Editing a nanobody against a BRCT domain protein

The target is a BRCA1 C Terminus (BRCT) domain-containing protein from Desulfobulbaceae, or possibly one domain of it: MSLTEYFANSENREMIASLLDLGLTIETVVQGNSENNPLEGAIFLFTGSLSQMSRNEAKQLVKDLGGRVVSGLSKKVTHLVAGEKAGSKLKKAAELGVTVVDESAFLRIVGRT

The starting binder is a nanobody (VHH): QVQLVESGGGLVQTGDSLRLSCAASGRTYILVAMGWFRQAPGKERELVAAIKVFSGRTYYADFAKGRFTISRDNAKNMLYLRMSSLKPEDTAVYYCAAGSFIPNIYRPEDYDYWGQGTQVTVSS

Predicted starting complex, target first:
């Protein structure tokens, strides 16, 4: 049975409406389908080294949470994650008004404390 | 680390409009979402509206759709809730909330920072 056929049945539509009337939410089902993207719209740039994970692991974690990772600094970057030996990108970030976060702030943002 | 201060509540009549404001200060760069919750006497705290900081995507409870509008001013770190066509059942304490990691935008438990609340009372 297709989803179209399921929702064409008036009894199925009334059952769903009744669940919504009881204050039930379908967010739990949607959450299980990876539509929960906490970092939607965030654009991360990493510079320097991290102590709690590799940069590749950090980049993948951002992507898994719905964020983007870029390799070059621009005004579109929402978070410059500055590890140790971050270098010249910090000065340019200040010139562009890009938010700089250290590793501890990054870990909070990605839910790793 | 982040402090939230609500304002704009008060006593209004059915059909009136009201705008709530929330000023965020401190380490606001860690925030990924902000929202308004409300709690009426004897009821649980419930989402009214939320906004993701970086995408601007908005979320509304069913009772708020078409009547309430959430917006955010990035430069001023201000969150707003415009409420129109107010009804007595909208009477509640309204809370500003924000968080740095919010897996479920609708869950109050996922928000780390809370204001003290502002009372909205809608009379008949």
């Amino acid at each position: 049975m297709s989803l179209t056929e399921y929702f064409a049945n008036s009894e199925n539509r009334e059952m769903i409406a009744s669940l919504l009337d009881l204050g039930l939410t379908i967010e739990t089902v949607v959450q299980g389908n990876s539509e929960n993207n906490p970092l939607e719209g965030a654009i991360f740039l990493f510079t320097g080294s991290l102590s709690q994970m590799s940069r590749n692991e950090a980049k993948q974690l951002v992507k898994d949470l719905g964020g983007r990772v870029v390799s070059g600094l621009s005004k579109k970057v929402t978070h410059l994650v500055a590890g140790e030996k971050a270098g010249s990108k910090l000065k340019k970030a200040a010139e562009l008004g890009v938010t700089v976060v250290d590793e501890s702030a990054f870990l909070r943002i990605v839910g790793r404390t | 680390q982040v402090q939230l201060v609500e304002s704009g509540g008060g006593l209004v009549q059915t059909g009136d409009s009201l705008r709530l404001s929330c000023a965020a200060s401190g380490r606001t760069y860690i925030l990924v979402a902000m929202g308004w919750f409300r709690q009426a006497p004897g009821k649980e705290r419930e989402l009214v509206a939320a906004i993701k900081v970086f995408s601007g995507r908005t979320y509304y409870a069913d009772f708020a759709k078409g009547r309430f509008t959430i917006s955010r001013d990035n430069a001023k770190n201000m969150l707003y809730l415009r409420m129109s066509s107010l009804k007595p059942e909208d009477t509640a304490v309204y809370y500003c909330a924000a968080g740095s990691f919010i897996p479920n935008i609708y869950r109050p438990e996922d928000y780390d920072y809370w204001g003290q609340g502002t009372q909205v009372t809608v009379s008949s």

The site spans a target loop from Asn33 to Ala42, which includes the acidic Glu35 and Glu40, and a helix bearing Ala105, Arg108, Ile109 and Val110. Target Leu65, His79, Thr99 and Val101 also contribute. Residues are numbered sequentially along each chain, not by an antibody scheme. All structures here, and the effects judged from their interfaces, are computed rather than measured. Each candidate is made from the baseline, the best design so far.

The first candidate combines S100A and F101Y in CDR3, and the predicted effect is positive. Binder Ala100, like the serine before it, only grazes target Arg108 and Ile109. The ring at position 101 still lies against target Leu65, Val110 and Gly111, but trades Pro38 for Ile109. A less polar residue or a shifted ring could suit this largely hydrophobic patch, though neither edit is isolated. Both enter the baseline.

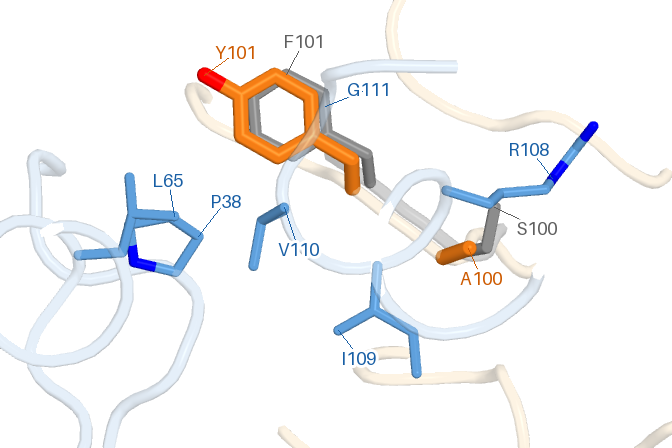
F101Y and S100A, with old side chains in gray, new ones in orange, and target Pro38, Leu65 and Arg108 to Gly111 in blue. Here and below, any dashes link polar atoms that lie close in one sampled model; some don't hold up in repeat predictions, and the text doesn't count them.

Y29F in CDR1, together with I105T in CDR3, is predicted to impair binding. Binder Phe29 rests on target Thr99 and Val101 as the tyrosine does, while Thr105 gives up the isoleucine's faint contact with target Glu35. Elsewhere, binder Lys52 stops packing against target Glu40. That loss may matter, but it cannot be assigned to either edit, and neither is kept.

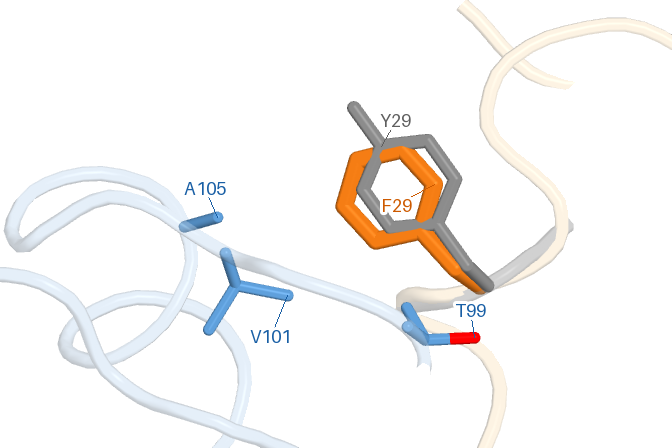
Y29F beside target Thr99, Val101 and Ala105.

For V32Y in CDR1, the predicted effect is strongly negative. Binder Val32 just reaches the hydrophobic target residues Pro38, Leu39 and Ile109. With tyrosine there, the nanobody cannot be placed with confidence. A rigid ring with a polar tip may fit this space poorly, although there are no reliable contacts to confirm it. Valine stays.

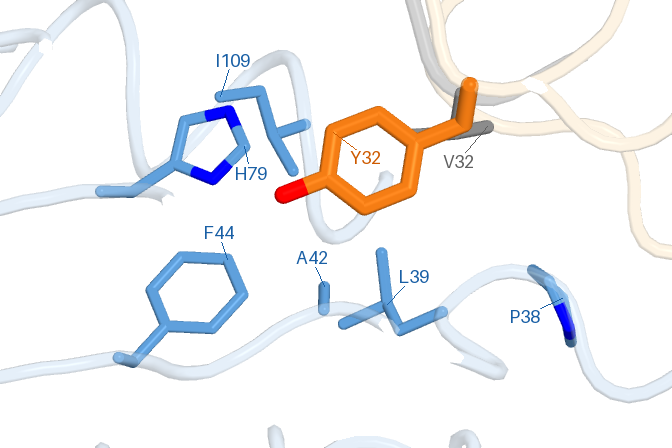
V32Y among target Pro38, Leu39, Ala42, Phe44, His79 and Ile109.

Pairing S55K in CDR2 with Y113F in CDR3 is predicted to impair binding severely. In the baseline, binder Ser55 sits against target Glu40, and binder Tyr113 hydrogen-bonds to target Arg108. The candidate has no dependable pose, so only chemistry can suggest a cause: phenylalanine lacks the tyrosine's hydroxyl, and lysine may be too long despite a charge that complements the glutamate. Both edits are dropped.

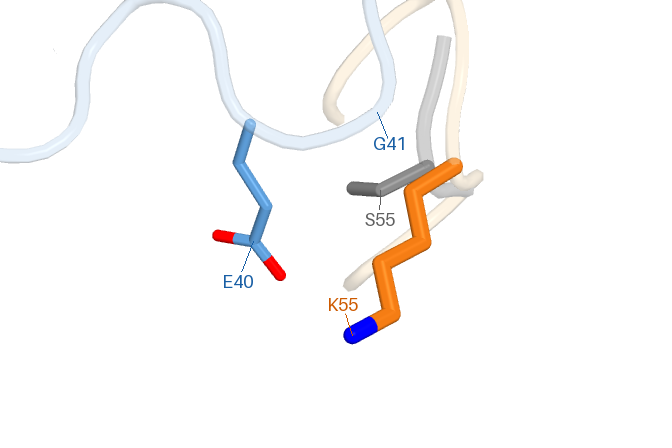
S55K, overlaid on the baseline's pose, near target Glu40 and Gly41.

Y29E and I102V together are predicted to improve binding. Binder Glu29 keeps the tyrosine's contacts with target Thr99 and Val101, so that packing needs no ring. In CDR3, Val102 brushes target Pro38 as lightly as isoleucine does. The visible gain is at binder Ile30, which now meets target Ala105, perhaps because CDR1 settles differently against the helix. The pair shares the credit and is carried forward.

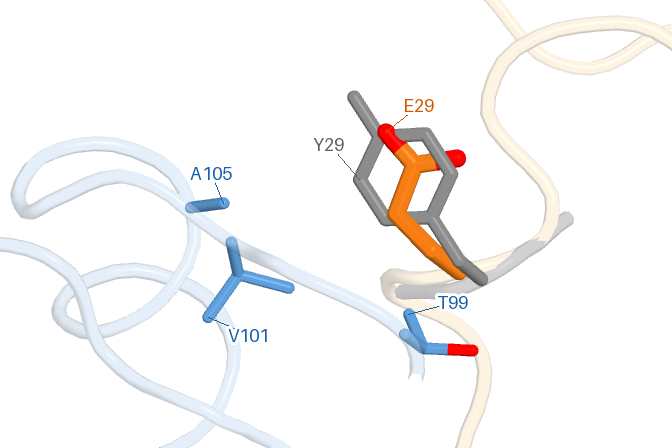
Y29E with target Thr99, Val101 and Ala105.

E29Q leaves predicted binding about the same. Glutamine has nearly the shape of glutamate and leans on the same target residues, Thr99 and Val101, while binder Arg27 gains a hydrogen bond to target Ser104. The negative charge at position 29 therefore seems dispensable. With no clear gain, the baseline retains Glu29.

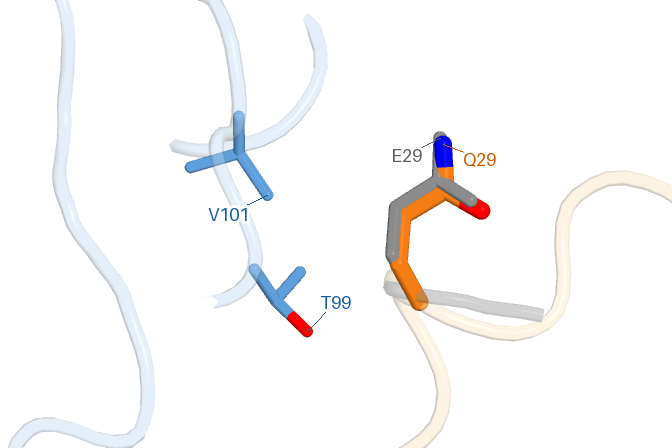
E29Q next to target Thr99 and Val101.

With R27Y in CDR1 and S55Y in CDR2, the predicted effect is large and negative. Baseline Arg27 lies near target Arg108, and removing one of two neighboring positive charges might be expected to help. However, the candidate also puts a bulky ring where the small Ser55 meets target Glu40, and no trustworthy binding pose emerges. Crowding is plausible, but either tyrosine could be responsible. The baseline stands.

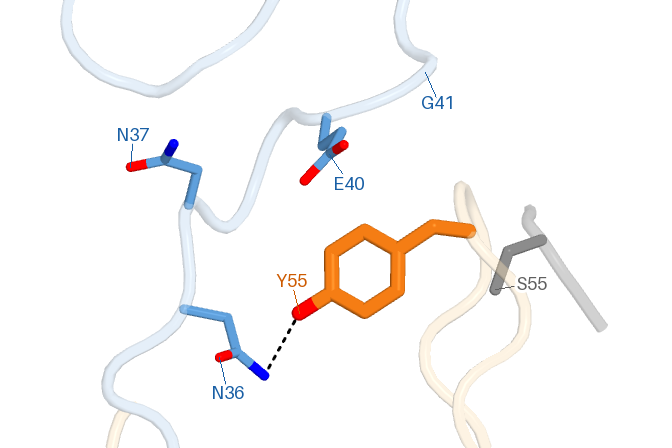
S55Y by target Asn36, Asn37, Glu40 and Gly41.

On its own, I30H in CDR1 is predicted to impair binding greatly. Binder Ile30 spans target Ala105 and Ile109, which lie about a turn apart on the helix. Histidine holds on to Ile109 alone. A flat, polar ring probably covers this nonpolar surface less well than a branched aliphatic side chain, and the edit is discarded.

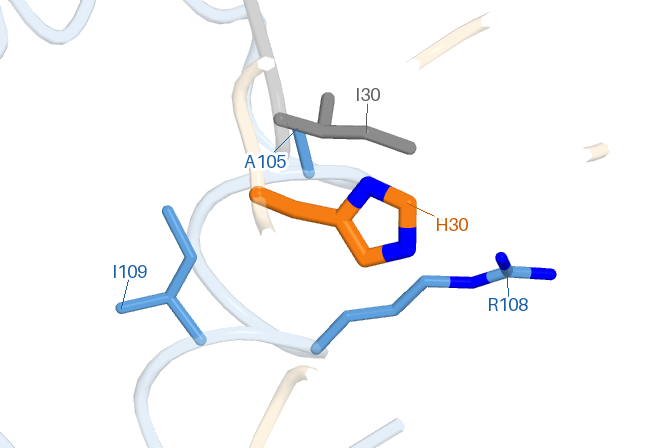
I30H alongside target Ala105, Arg108 and Ile109.

The CDR3 edits P103F and D110G have a negative predicted effect. Binder Pro103 rests against target Glu35 in the baseline, whereas phenylalanine meets Asn36 instead. Binder position 110 has no lasting contact with the target either way. The contacts explain little, but removing a proline and adding a glycine both free the backbone, which could loosen the loop. Neither edit is adopted.

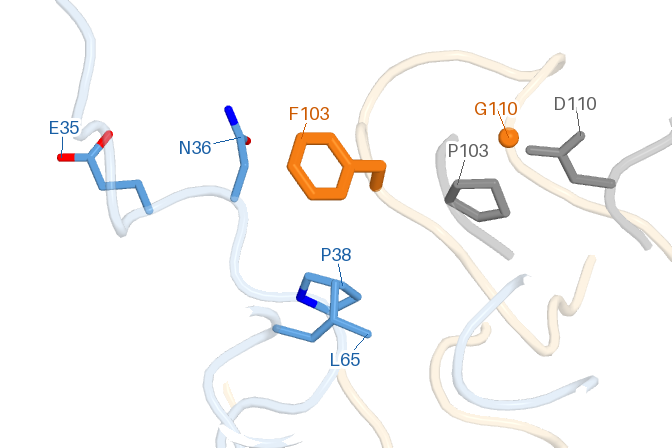
P103F and D110G with target Glu35, Asn36, Pro38 and Leu65.

A candidate carrying R27S and S55T is predicted to impair binding sharply. Binder Ser27 removes the like charge near target Arg108 and makes no stable contact of its own. Binder Thr55 still touches target Glu40, but binder Lys52 loses both its packing and its salt bridge with that glutamate. Threonine's extra methyl group may disturb this arrangement, though the pair alone cannot establish that. The baseline is unchanged.

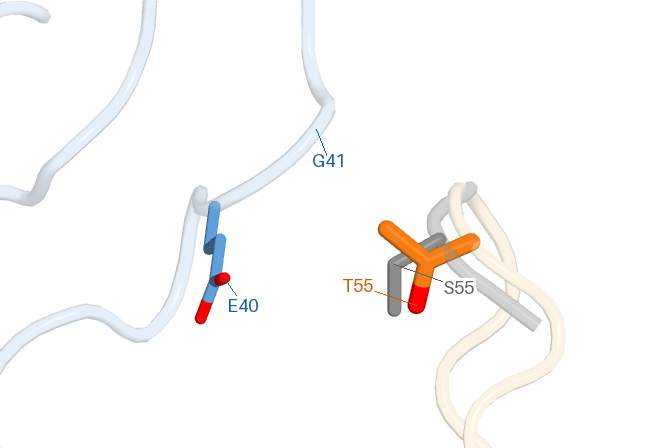
S55T near target Glu40 and Gly41.

When R27S comes with I30V instead, the predicted effect is neutral. Ser27 again stays clear of the target, and the shorter Val30 keeps target Ala105 while losing Ile109. Unless the edits offset each other, both are tolerated, which points to S55T as the likelier source of harm in the previous candidate. Neither joins the baseline.

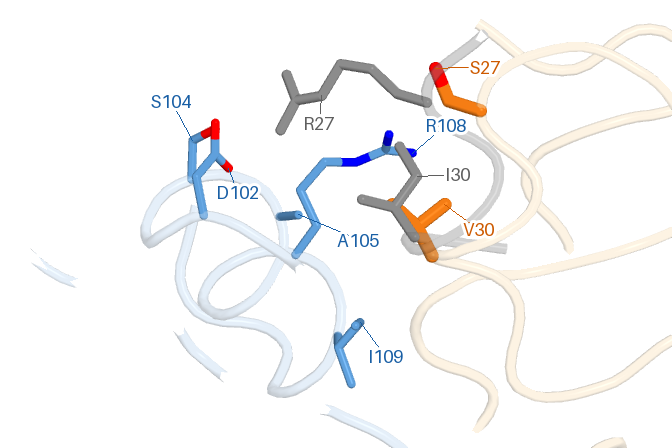
I30V and R27S with target Asp102, Ser104, Ala105, Arg108 and Ile109.

Combining I30F with V102I gives a strongly negative predicted effect. Binder Phe30 keeps target Ile109 but exchanges Ala105 for Arg108, while the restored Ile102 skims target Pro38 just as valine does. The reversal at position 102 may contribute. Still, histidine and phenylalanine at position 30 both lose target Ala105 in candidates that fare badly, whereas the tolerated valine retains it, suggesting that this contact matters. The pair is set aside.

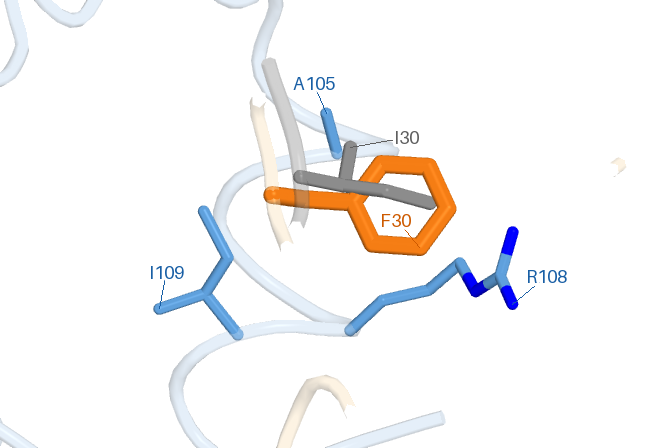
I30F beside target Ala105, Arg108 and Ile109.

The single edit V32M is predicted to improve binding greatly. Where valine only approaches target Pro38, Leu39 and Ile109, methionine packs against Leu39 and Ile109, linking the target's loop and helix. Binder Glu29 also gains a backbone hydrogen bond to target His79. Given the result with tyrosine, size alone is not the explanation: a flexible, nonpolar chain can probably fill a space that a rigid ring cannot. Met32 becomes part of the baseline.

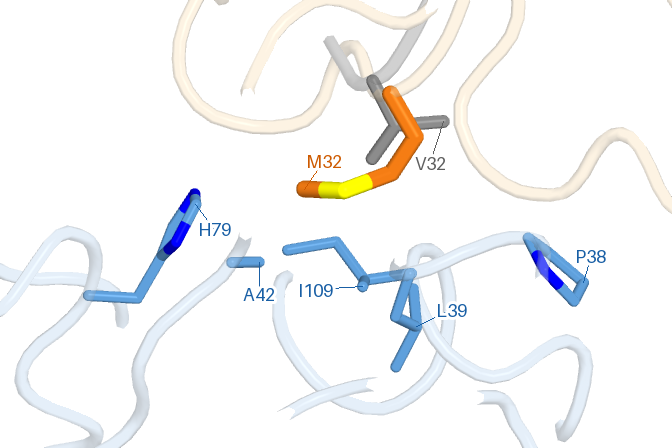
V32M among target Pro38, Leu39, Ala42, His79 and Ile109.

Y101F makes little difference to predicted binding. Phenylalanine keeps the tyrosine's current contacts with target Pro38, Leu65, Val110 and Gly111, and adds Ile109. Meanwhile, salt bridges disappear between binder Arg57 and target Glu35, and between binder Asp112 and target Arg108. The hydroxyl appears inessential here, although gains and losses may be cancelling. Tyr101 remains.

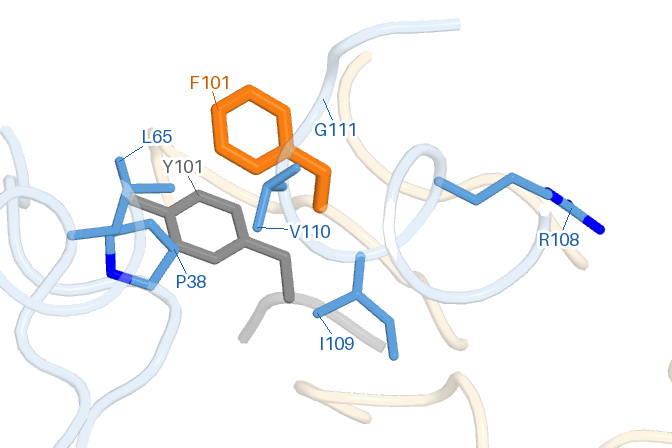
Y101F with target Pro38, Leu65 and Arg108 to Gly111.

For F54Y in CDR2, the predicted effect is neutral. Either ring covers target Gly41, Ala42, Thr78 and His79, and tyrosine adds a hydrogen bond to His79. However, target Arg108 loses its packing with binder Ala100 and its salt bridge with binder Asp112. A new hydrogen bond need not bring a net gain, and the baseline keeps Phe54.

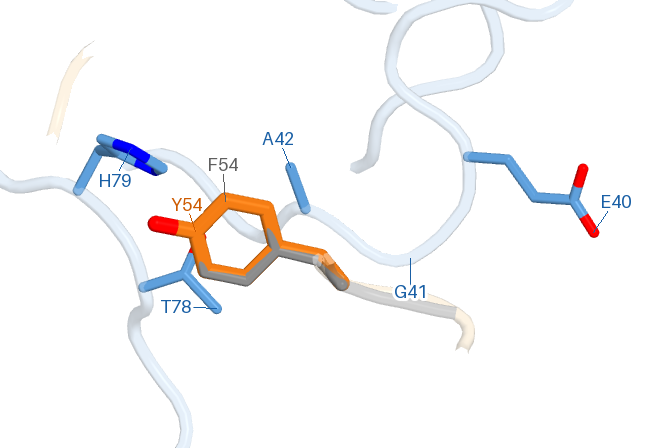
F54Y near target Glu40, Gly41, Ala42, Thr78 and His79.

Together, F54W and Y101G are predicted to impair binding. Binder Trp54 covers the same target residues as phenylalanine. Binder Gly101, with no side chain, gives up the packing against target Pro38, Leu65, Val110 and Gly111, leaving only glancing contact with Pro38 and Ile109. Target Arg108 gains a contact with binder Ile30 but loses its salt bridge to binder Asp112. The missing ring is the likelier cause, though tryptophan is not tested alone. Both edits are rejected.

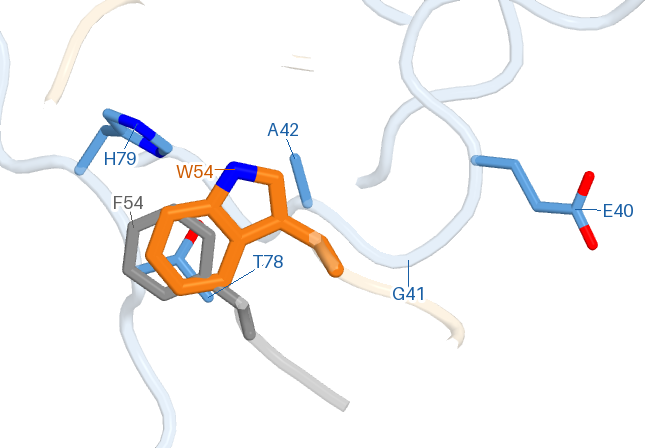
F54W near target Glu40, Gly41, Ala42, Thr78 and His79.

K52Y in CDR2 plus Y106S in CDR3 leaves predicted binding essentially level. Binder Lys52 hydrogen-bonds to the backbone of target Asn37 and forms a salt bridge with Glu40. Tyrosine gives up both, but still lies against Glu40 and hydrogen-bonds to target Asn36. Glu40 also gains a hydrogen bond from binder Ser55 and packing from binder Arg57, which may compensate. Binder Ser106 loses the tyrosine's contact with target Asn33. The baseline stays as it is.

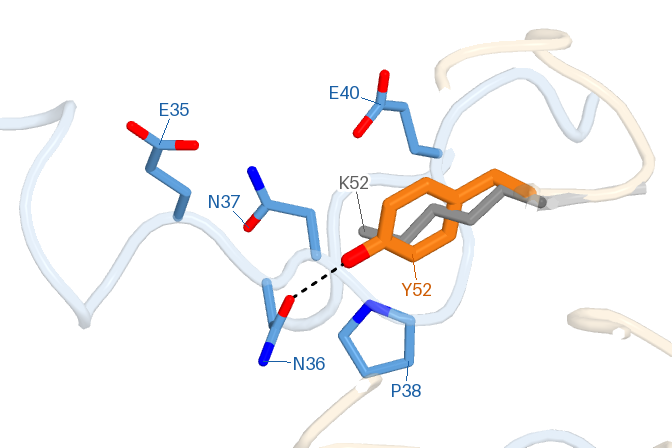
K52Y beside target Glu35, Asn36, Asn37, Pro38 and Glu40.

F54Y paired with R107M in CDR3 produces no clear change in predicted binding. Binder Tyr54 again preserves the ring's packing and hydrogen-bonds to target His79, while neither residue at position 107 engages the target consistently. Binder Ala100 and Asp112 again lose their hold on target Arg108, and binder Arg57 loses its salt bridge to target Glu35, possibly offsetting the new bond. Neither edit is retained.

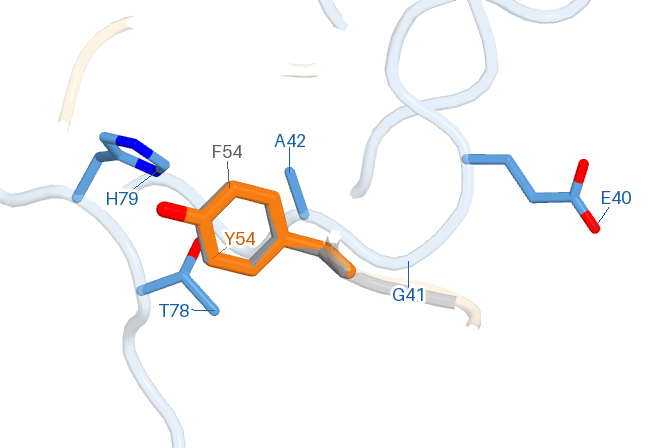
F54Y with target Glu40, Gly41, Ala42, Thr78 and His79.

The best design overall carries Y29E, V32M, S100A, F101Y and I102V. It is predicted to bind far better than the starting nanobody, and its interface is modelled with confidence. Its sequence is: QVQLVESGGGLVQTGDSLRLSCAASGRTEILMAMGWFRQAPGKERELVAAIKVFSGRTYYADFAKGRFTISRDNAKNMLYLRMSSLKPEDTAVYYCAAGAYVPNIYRPEDYDYWGQGTQVTVSS

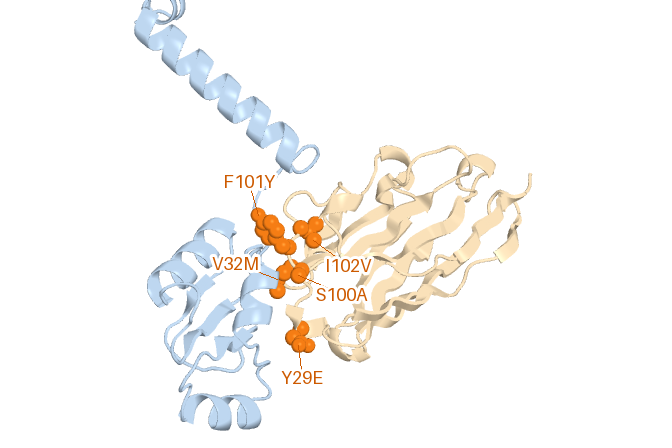
The whole final complex, with the target in pale blue, the binder in pale orange and side chains that differ from the start as orange spheres.

Against this target, the predictions favor well-fitted nonpolar side chains in CDR1. The clearest gain comes from a flexible methionine at binder position 32, reaching target Leu39 and Ile109. Binder position 30 suits isoleucine or valine against target Ala105, and rings are best avoided at both positions. Binder position 29 accepts glutamate or glutamine over target Thr99 and Val101.

In CDR2, the predictions favor phenylalanine or tyrosine at position 54, against target Gly41, Ala42, Thr78 and His79, and a small serine at position 55, where every larger residue tried belongs to a much poorer pair of edits. Binder Lys52 and Arg57 complement the acidic target loop, although a hydrogen-bonding tyrosine at 52 appears workable. In CDR3, they favor phenylalanine or tyrosine at position 101, over target Pro38, Leu65, Val110 and Gly111, with binder Ala100, Asp112 and Tyr113 engaging target Arg108. More tentatively, since the evidence comes from paired edits, they argue against removing the ring at 101 or loosening the CDR3 backbone.